# Side-chain swaps in a minibinder against ribosomal RNA large subunit methyltransferase H

The target is ribosomal RNA large subunit methyltransferase H from Pseudomonadota, an enzyme that methylates 23S rRNA. Its site combines helices and loops, with hydrophobic side chains lying among polar and charged ones.

Target sequence: MRLDVLCVCRRPPRWVSDVTAEYARRLPRGFDLAFHYLAPGSDALPSAERRRDEASRVLKRLRSGVPVVALDVGGEEVDSPGLARWLGAWRERHAELALVVGGADGHGEAVLERAATRWSLSRLTLPHLLVQVIVAEQVYRAWTILDGHPYHRA

Starting binder, 70 residues in three helices: MSEEEIKEKLREAYKKLRKAIINGGSPSTIDDAEEEFFKYVKKLRDLYDSDPDNPGKFSLLDFLNELENQ

Here is the predicted structure of the unmutated complex.
């Protein structure tokens, strides 16, 4: 299973990419985590136009038929066991899943309409760089729960 | 450095980072605070990874949630 995280942000500093790469390396064979960075919309644009511009870039990057989750503070709150259940269920049906982290203004409407669901990993308003680290951490933790699940060993 | 000493440093660095962000600090001030914060995140994670009883069990999200609920 491949999990692609599409981040609407400028390329992160090295310490962020080092941390996210470390979590990705800890995943077992057969489960891949990759981060992709999509340019944010121009600060000169009104917020709604910026979100539309960003959504267009996200949709262009997505392969047809890939299930999409939008990470959003207003989404369904998901803890580590919950995330493990979702990833386990989706792994049975799909070889690939995309998570989308919106830009500073949140997601454009087209991304939200394309998304199968919306998740919140925390009710906290967090800096974008911390969100990337937390996504990597939470995916890794969810996988460790999934790997230990009795149904996978039986 | 002990786990509690690292946690105390991490807590203080997080408070500085939040203050810099909330007060609209310069990009270089925010970058410096982030680098200091993640220095201690790395130290704490490395400590947990070296402990045979706790490998890979440090959670930044759990730590931040605890701080924000105090």
């Amino acid at each position: 299973m491949r999990l692609d995280v599409l981040c609407v942000c400028r390329r992160p500093p090295r310490w962020v990419s080092d941390v996210t790469a470390e979590y990705a390396r800890r995943l077992p064979r057969g489960f891949d985590l990759a981060f992709h960075y999509l340019a944010p919309g121009s600060d000169a644009l009104p917020s709604a136009e910026r979100r539309r511009d960003e959504a267009s870039r996200v949709l262009k990057r997505l392969r047809s038929g890939v299930p999409v989750v939008a990470l959003d503070v207003g989404g369904e709150e998901v803890d580590s066991p919950g995330l493990a259940r979702w990833l386990g269920a989706w792994r049975e049906r799909h070889a690939e899943l995309a998570l989308v982290v919106g830009g500073a203004d949140g997601h454009g409407e087209a991304v939200l309409e394309r998304a199968a669901t919306r998740w919140s990993l925390s009710r906290l308003t967090l800096p974008h760089l911390l969100v990337q680290v937390i996504v990597a951490e939470q995916v890794y933790r969810a996988w460790t729960i999934l790997d230990g699940h009795p149904y996978h060993r039986a | 450095m002990s786990e509690e000493e690292i946690k105390e440093k991490l807590r203080e660095a997080y408070k500085k980072l939040r203050k810099a962000i909330i007060n609209g600090g310069s990009p270089s001030t925010i970058d410096d605070a982030e680098e200091e914060f993640f220095k201690y995140v790395k130290k704490l994670r490395d400590l947990y990874d070296s402990d045979p009883d706790n490998p890979g069990k440090f959670s930044l999200l759990d730590f931040l949630n605890e701080l924000e609920n105090q």

All structures and effects described here come from computational prediction, and none has been measured. Each step alters the template, meaning the best design so far, and its swaps are carried forward only if the variant becomes the new template.

## Step 1: L61I, L64E, N65L

With L61I, L64E and N65L in helix 3, the design is predicted to bind worse, and the starting template stays. Binder L61 rests against target L121, I134 and Q138, binder L64 grazes target L124, L130 and I134, and binder N65 hydrogen-bonds to target S122. The variant cannot be placed reliably. A carboxylate facing hydrophobic residues is a plausible cause, though the swaps are not separated.

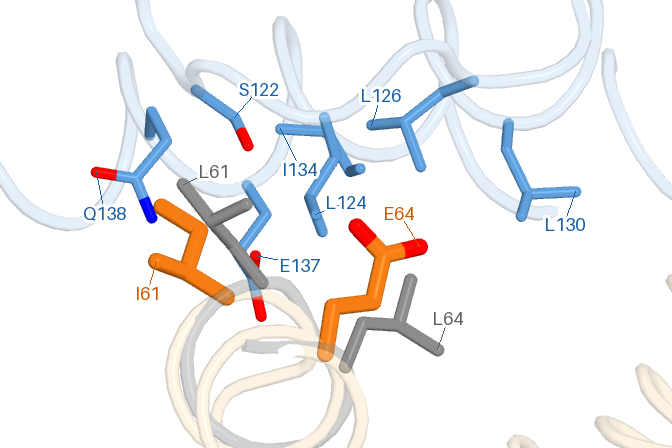
L61I and L64E laid onto the template's pose near target L124, L130, I134 and Q138, with old side chains gray, new ones orange and target residues blue. Each close-up shows one of several predicted models, with close polar atoms joined by dashes; the discussion ignores those that don't recur across predictions.

## Step 2: P27E, E34Q, R45K, N65K

P27E, E34Q and R45K in helix 2, with N65K in helix 3, are predicted to boost binding greatly, giving a new template. The pose shifts, and binder E27 forms a salt bridge with target R10, where proline had no lasting contact. Binder Q34 keeps the glutamate's contact with target W15, adds target P127, and hydrogen-bonds to the backbone of target L129 and L130. A neutral amide probably suits this largely nonpolar niche better than a charge does.

Binder K45 gives up the arginine's salt bridge to target E22 and meets target Y23 and Y151. Binder K65 trades a hydrogen bond to target S122 for one to the target L121 backbone and a salt bridge with target E77. No single swap can take the credit.

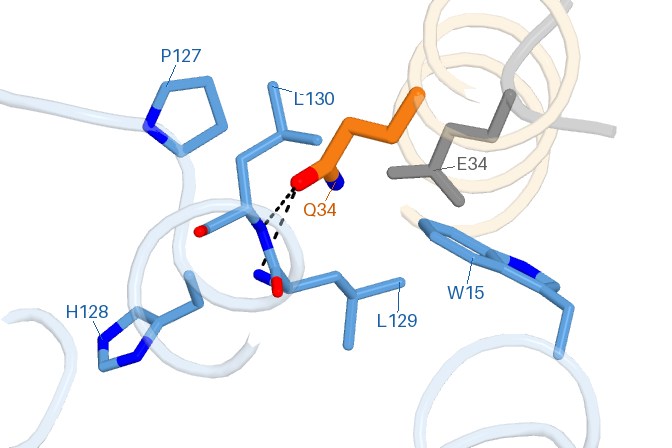
E34Q beside target W15, P127, H128, L129 and L130.

## Step 3: R18A

R18A in helix 1 sends computed binding sharply down and is discarded. Binder R18 only brushes target T125 in the template, yet the alanine variant has no dependable pose. So light a contact does not explain so large a loss.

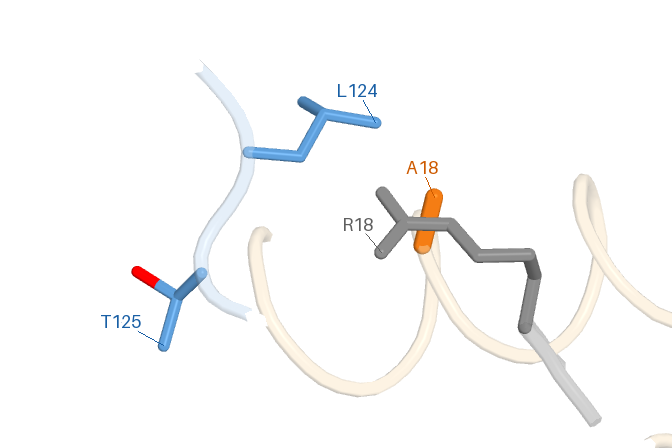
R18A beside target L124 and T125.

## Step 4: R11K, K15R, N23D, F58Y

R11K, K15R and N23D in helix 1, with F58Y in the loop before helix 3, are predicted to diminish binding and are dropped. The helix positions have no stable target contact before or after, and binder residue 58 keeps its backbone hydrogen bond to target R141. The contacts leave the decline unexplained.

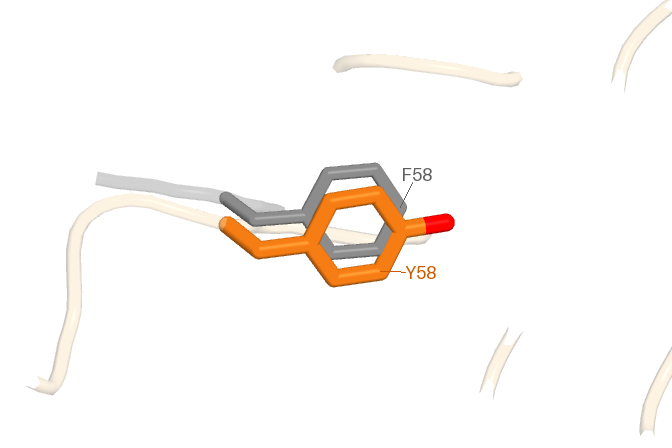
F58Y, with no target residue near enough to be drawn.

## Step 5: D49P

The D49P variant is predicted to bind far worse, so the template stands. Binder D49, in helix 2, only skims target Y151. With proline the pose shifts, and binder E27, D31 and Q34 lose their packing against target R10, L129 and P127, respectively. Proline lacks a backbone NH and may distort the helix that carries them.

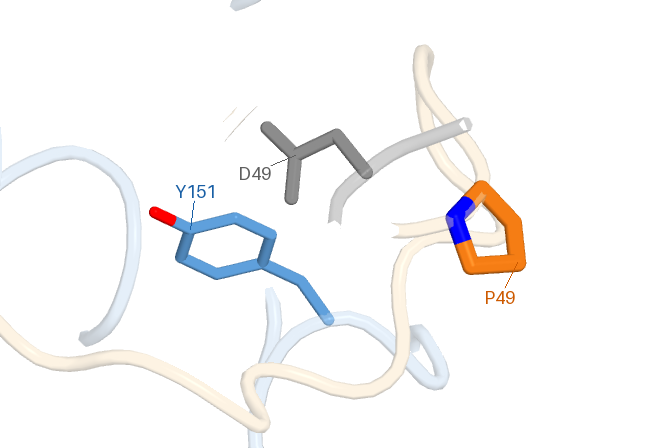
D49P near target Y151.

## Step 6: L64D

L64D in helix 3 is predicted to diminish binding severely and is not kept. The leucine lies lightly against target L126 and I134, whereas the aspartate variant cannot be positioned with confidence. This single swap supports the inference from step 1 that this greasy surface tolerates an acid poorly.

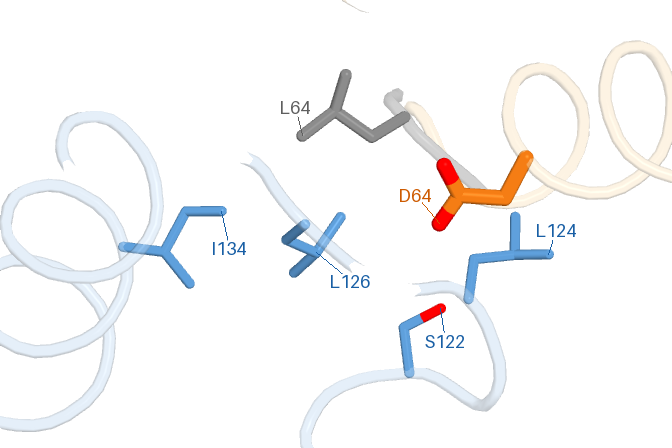
L64D laid onto the template's pose, near target S122, L124, L126 and I134.

## Step 7: K45F, P55A, F58Y, L60I

Computed binding falls steeply with K45F, P55A, F58Y and L60I, and the template is unchanged. Binder K45 hydrogen-bonds to target Y151, and binder P55 leans on target P150 and Y151. The binder F58 backbone bonds to target R141, while binder L60 meets target I134. Phenylalanine cannot supply the lysine's hydrogen bond, but without a trustworthy pose the cause remains open.

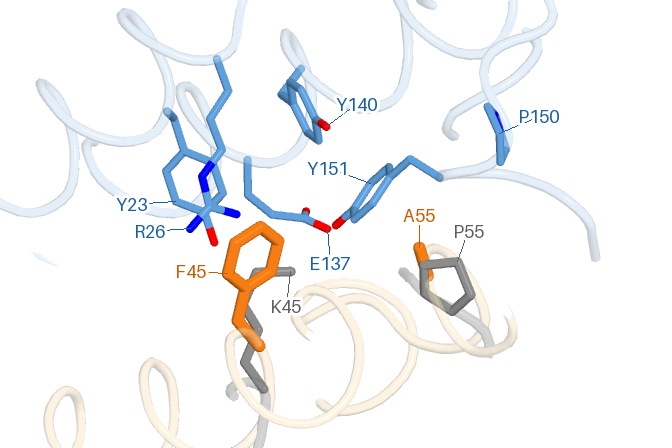
K45F and P55A among target Y23, E137, P150 and Y151.

## Step 8: E27D, E35I

With E27D and E35I in helix 2, the design is predicted to bind much worse, and neither is retained. Binder residue 27 loses its salt bridge to target R10, and binder residue 35 loses its contact with target W15. Aspartate may be too short to reach, and β-branched isoleucine may fit poorly, but their shares are unknown.

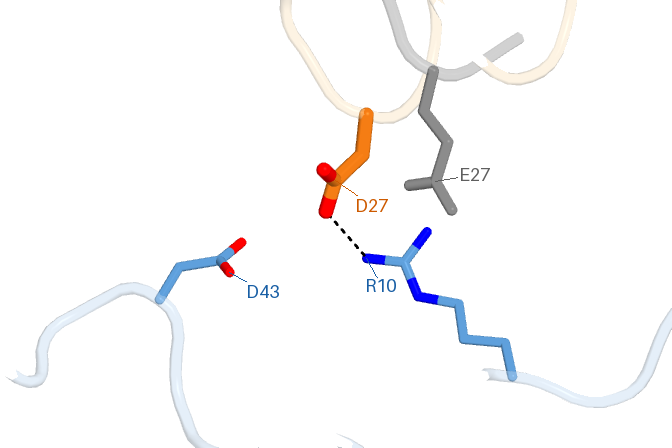
E27D with target R10 and D43.

## Step 9: R18M, L64V

R18M and L64V together drive computed binding far down and are set aside. Binder M18 lies against target P127, whereas the arginine lightly met target T125. Binder V64 only grazes target L126 and L130, no longer reaching target I134. Either the lost guanidinium or the smaller hydrophobic side chain could be responsible.

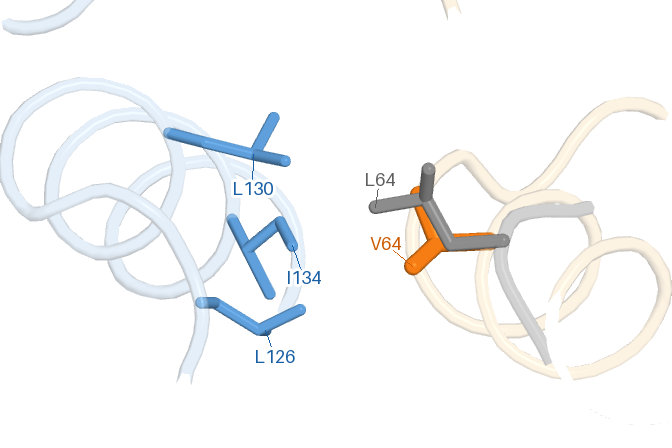
L64V near target L126, L130 and I134.

## Step 10: Q34N

Q34N alone is predicted to diminish binding greatly, so glutamine stays. Asparagine still touches target W15 but loses target P127, L129 and L130, backbone hydrogen bonds included. The amide is the same on a side chain one methylene shorter, which suggests that reach is essential here.

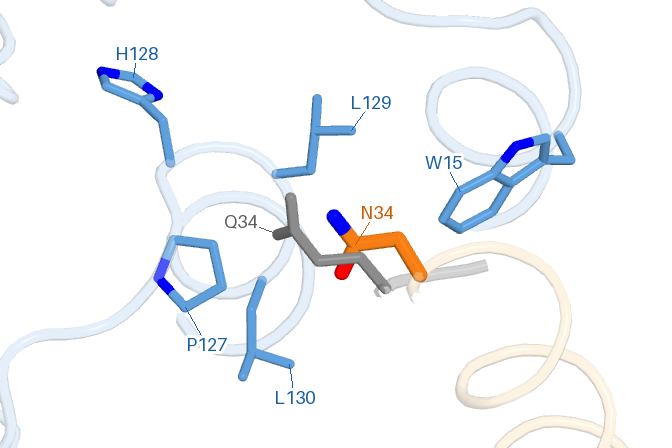
Q34N beside target W15, P127, H128, L129 and L130.

## Step 11: P55A

P55A leaves computed binding about level, and the template keeps proline. This loop residue sits against target P150 and Y151, while alanine makes only glancing contact with the latter. That packing appears dispensable, and P55A by itself is unlikely to account for step 7.

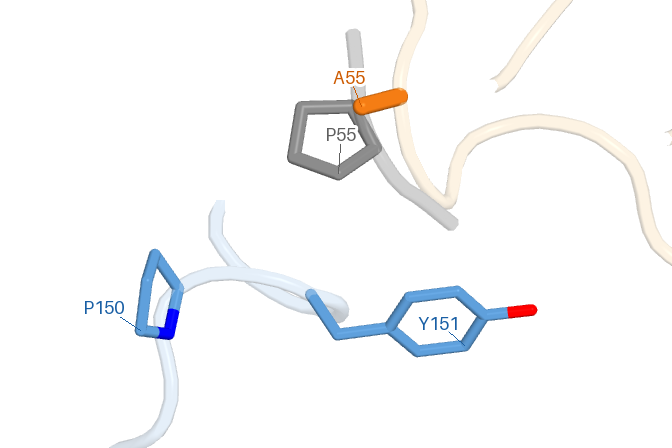
P55A beside target P150 and Y151.

## Step 12: L10A

The L10A variant is predicted to bind better and becomes the template. Neither side chain at this helix 1 position has a lasting target contact. Elsewhere, binder L60 and L64 gain packing against target V133 and I134, respectively, while binder E27 and K45 lose some. The effect is presumably indirect, perhaps through how the binder's helices settle together.

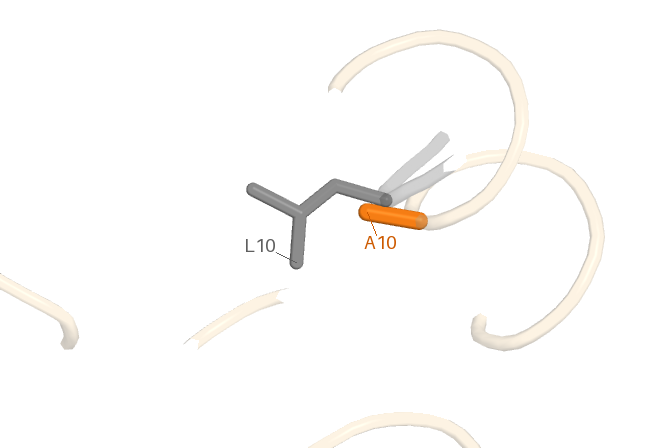
L10A, with no target residue near enough to be drawn.

## Step 13: L60Y, L64I

Computed binding goes up with L60Y and L64I in helix 3, and both enter the template. Binder Y60 lies against target V133 and E137, where leucine met target V133 and I134. Binder I64 keeps the contact with target I134, and binder E68 gains a hydrogen bond to target S122. The pair may cover this target helix more closely, although neither swap is tested alone.

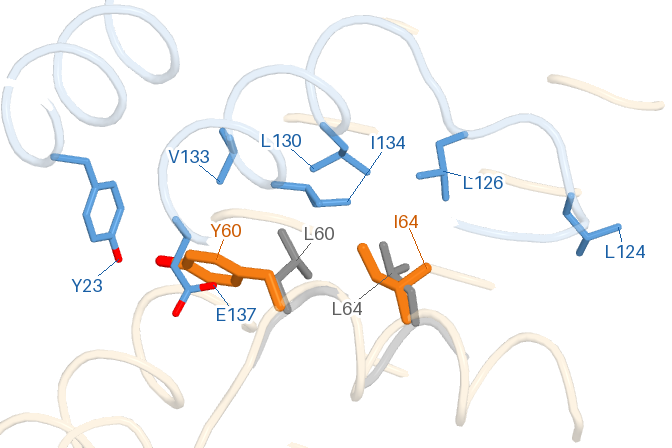
L60Y and L64I facing target L130, V133, I134 and E137.

## Step 14: R18Q, F38L, G56V

R18Q, F38L and G56V yield a design predicted to bind far worse, which is dropped. Binder R18 by now hydrogen-bonds to the target T125 backbone, whereas glutamine merely brushes target L124. Binder residue 38 exchanges target V19 for target L129 and L130. Binder V56 loses the glycine's backbone hydrogen bond to target R141, perhaps because valine restricts the loop. Any of these changes could contribute.

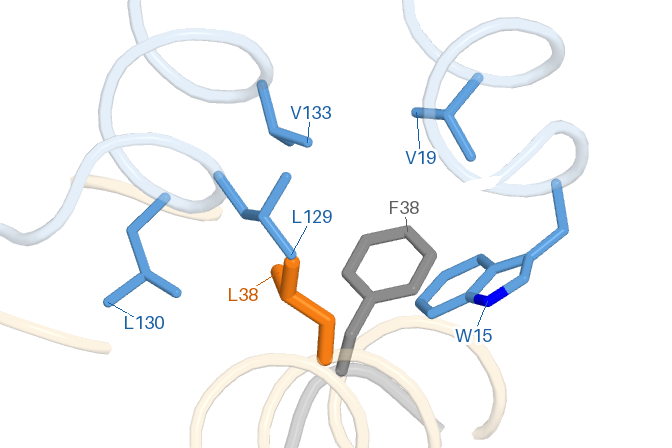
F38L among target W15, V19, L129, L130 and V133.

## Step 15: K57T

The loop swap K57T lowers computed binding, and lysine is retained. Binder K57 has only a faint contact with target Y151, and threonine has no steady partner. This small difference offers no clear explanation.

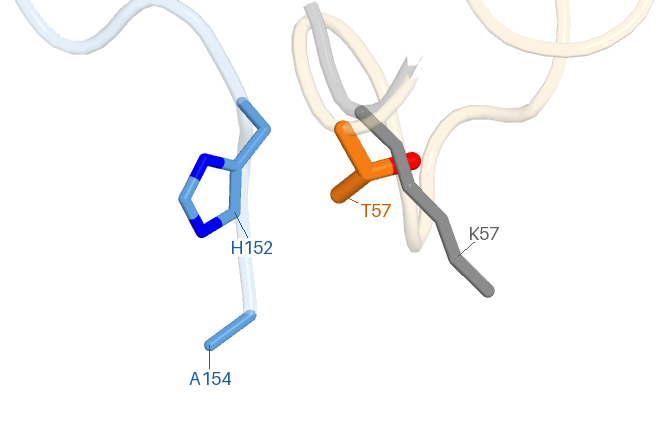
K57T near target H152 and A154.

## Step 16: E27R, Q34D, S59D

E27R, Q34D and S59D are predicted to diminish binding, leaving the template as it is. Reversing the charge at binder position 27 removes the salt bridge to target R10. Binder D34 keeps a hydrogen bond to the target L130 backbone but loses target L129. Binder D59 retains the serine's bond to target Q138 and adds a salt bridge with target R141, though close to the like charge of target E137. The losses on helix 2 may outweigh any gain in the loop.

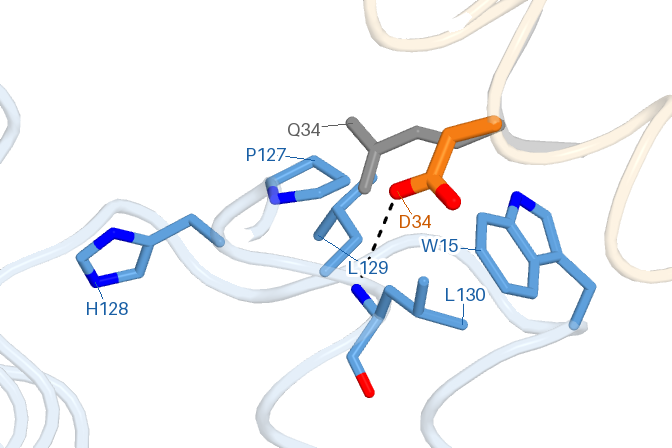
Q34D beside target W15, P127, H128, L129 and L130.

## Step 17: E3R, N54Y, E68D

With E3R, N54Y and E68D, the design is predicted to bind better and takes over as the template. Binder Y54 lies along target R153 and hydrogen-bonds to its backbone, where asparagine had no stable contact. Binder D68 stays against target L124 but loses the hydrogen bond to target S122, and binder residue 3 makes no steady contact either way. The new loop contact is a plausible, though unisolated, source of the gain.

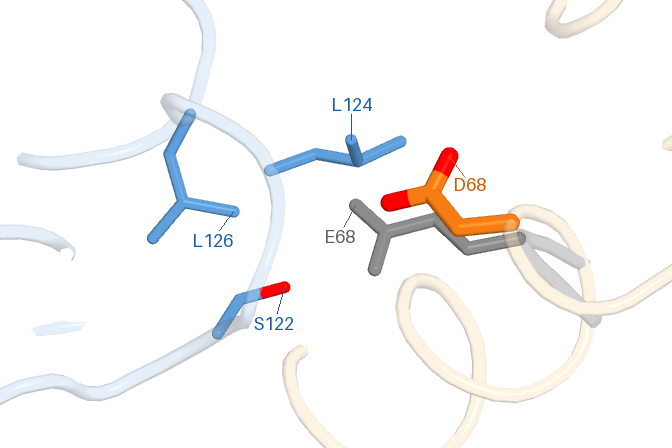
E68D near target S122, L124 and L126.

## Step 18: Q34K, Y54L, D68E

Computed binding drops sharply with Q34K, Y54L and D68E, and none is carried forward. Of the glutamine's network, binder K34 retains only the contact with target P127. Binder L54 loses target R153, while binder E68 regains its hydrogen bond to target S122. Lysine cannot accept hydrogen bonds and leucine has no hydroxyl, so both may contribute.

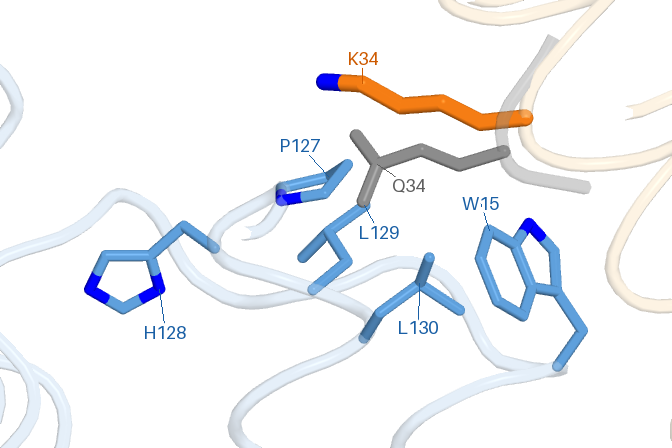
Q34K beside target W15, P127, H128, L129 and L130.

## Step 19: D31N, F38Y

The variant with D31N and F38Y in helix 2 is predicted to bind about as well as the template, which stays. Binder N31 keeps target H128 and L129 but loses the salt bridge to target R10. Binder Y38 keeps target W15, V19 and V133 but loses target L130. Both swaps seem tolerated, unless opposing effects cancel.

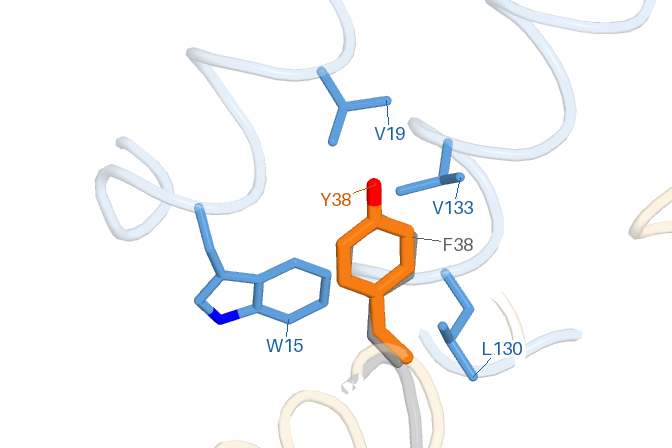
F38Y among target W15, V19, L130 and V133.

## The final design and what the target favors

The best design is the template from step 17, which is predicted to bind far better than the start and has a confidently modelled interface. It carries E3R, L10A, P27E, E34Q, R45K, N54Y, L60Y, L64I, N65K and E68D.

Final sequence: MSREEIKEKAREAYKKLRKAIINGGSESTIDDAQEEFFKYVKKLKDLYDSDPDYPGKFSYLDFIKELDNQ

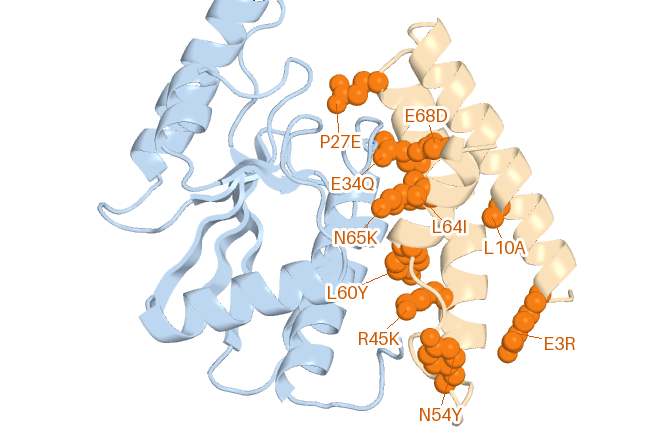
The final complex, with the target pale blue, the binder pale orange and side chains that differ from the start as orange spheres.

The predictions most clearly favor glutamine at binder position 34, reaching the backbone of target L129 and L130, arginine at 18 beside target T125, and leucine or isoleucine at 64 against target I134. Single swaps also favor alanine over leucine at binder position 10 and lysine over threonine at 57, for less evident reasons.

Evidence from combined swaps is less specific. It favors aromatic binder residues at 38 (against target W15 and V19), 60 (target V133) and 54 (target R153), with leucine at 61 and glycine at 56. Around them, binder E27, K45 and K65 complement the charges of target R10, E137 and E77, respectively.

The predictions argue against a shorter or charged side chain at binder position 34, an acid at 64, loss of the arginine at 18, and proline at 49 in helix 2. They also counsel care with light contacts, since binder R18 and L64 look marginal in the modelled complex when single swaps there cause large computed losses.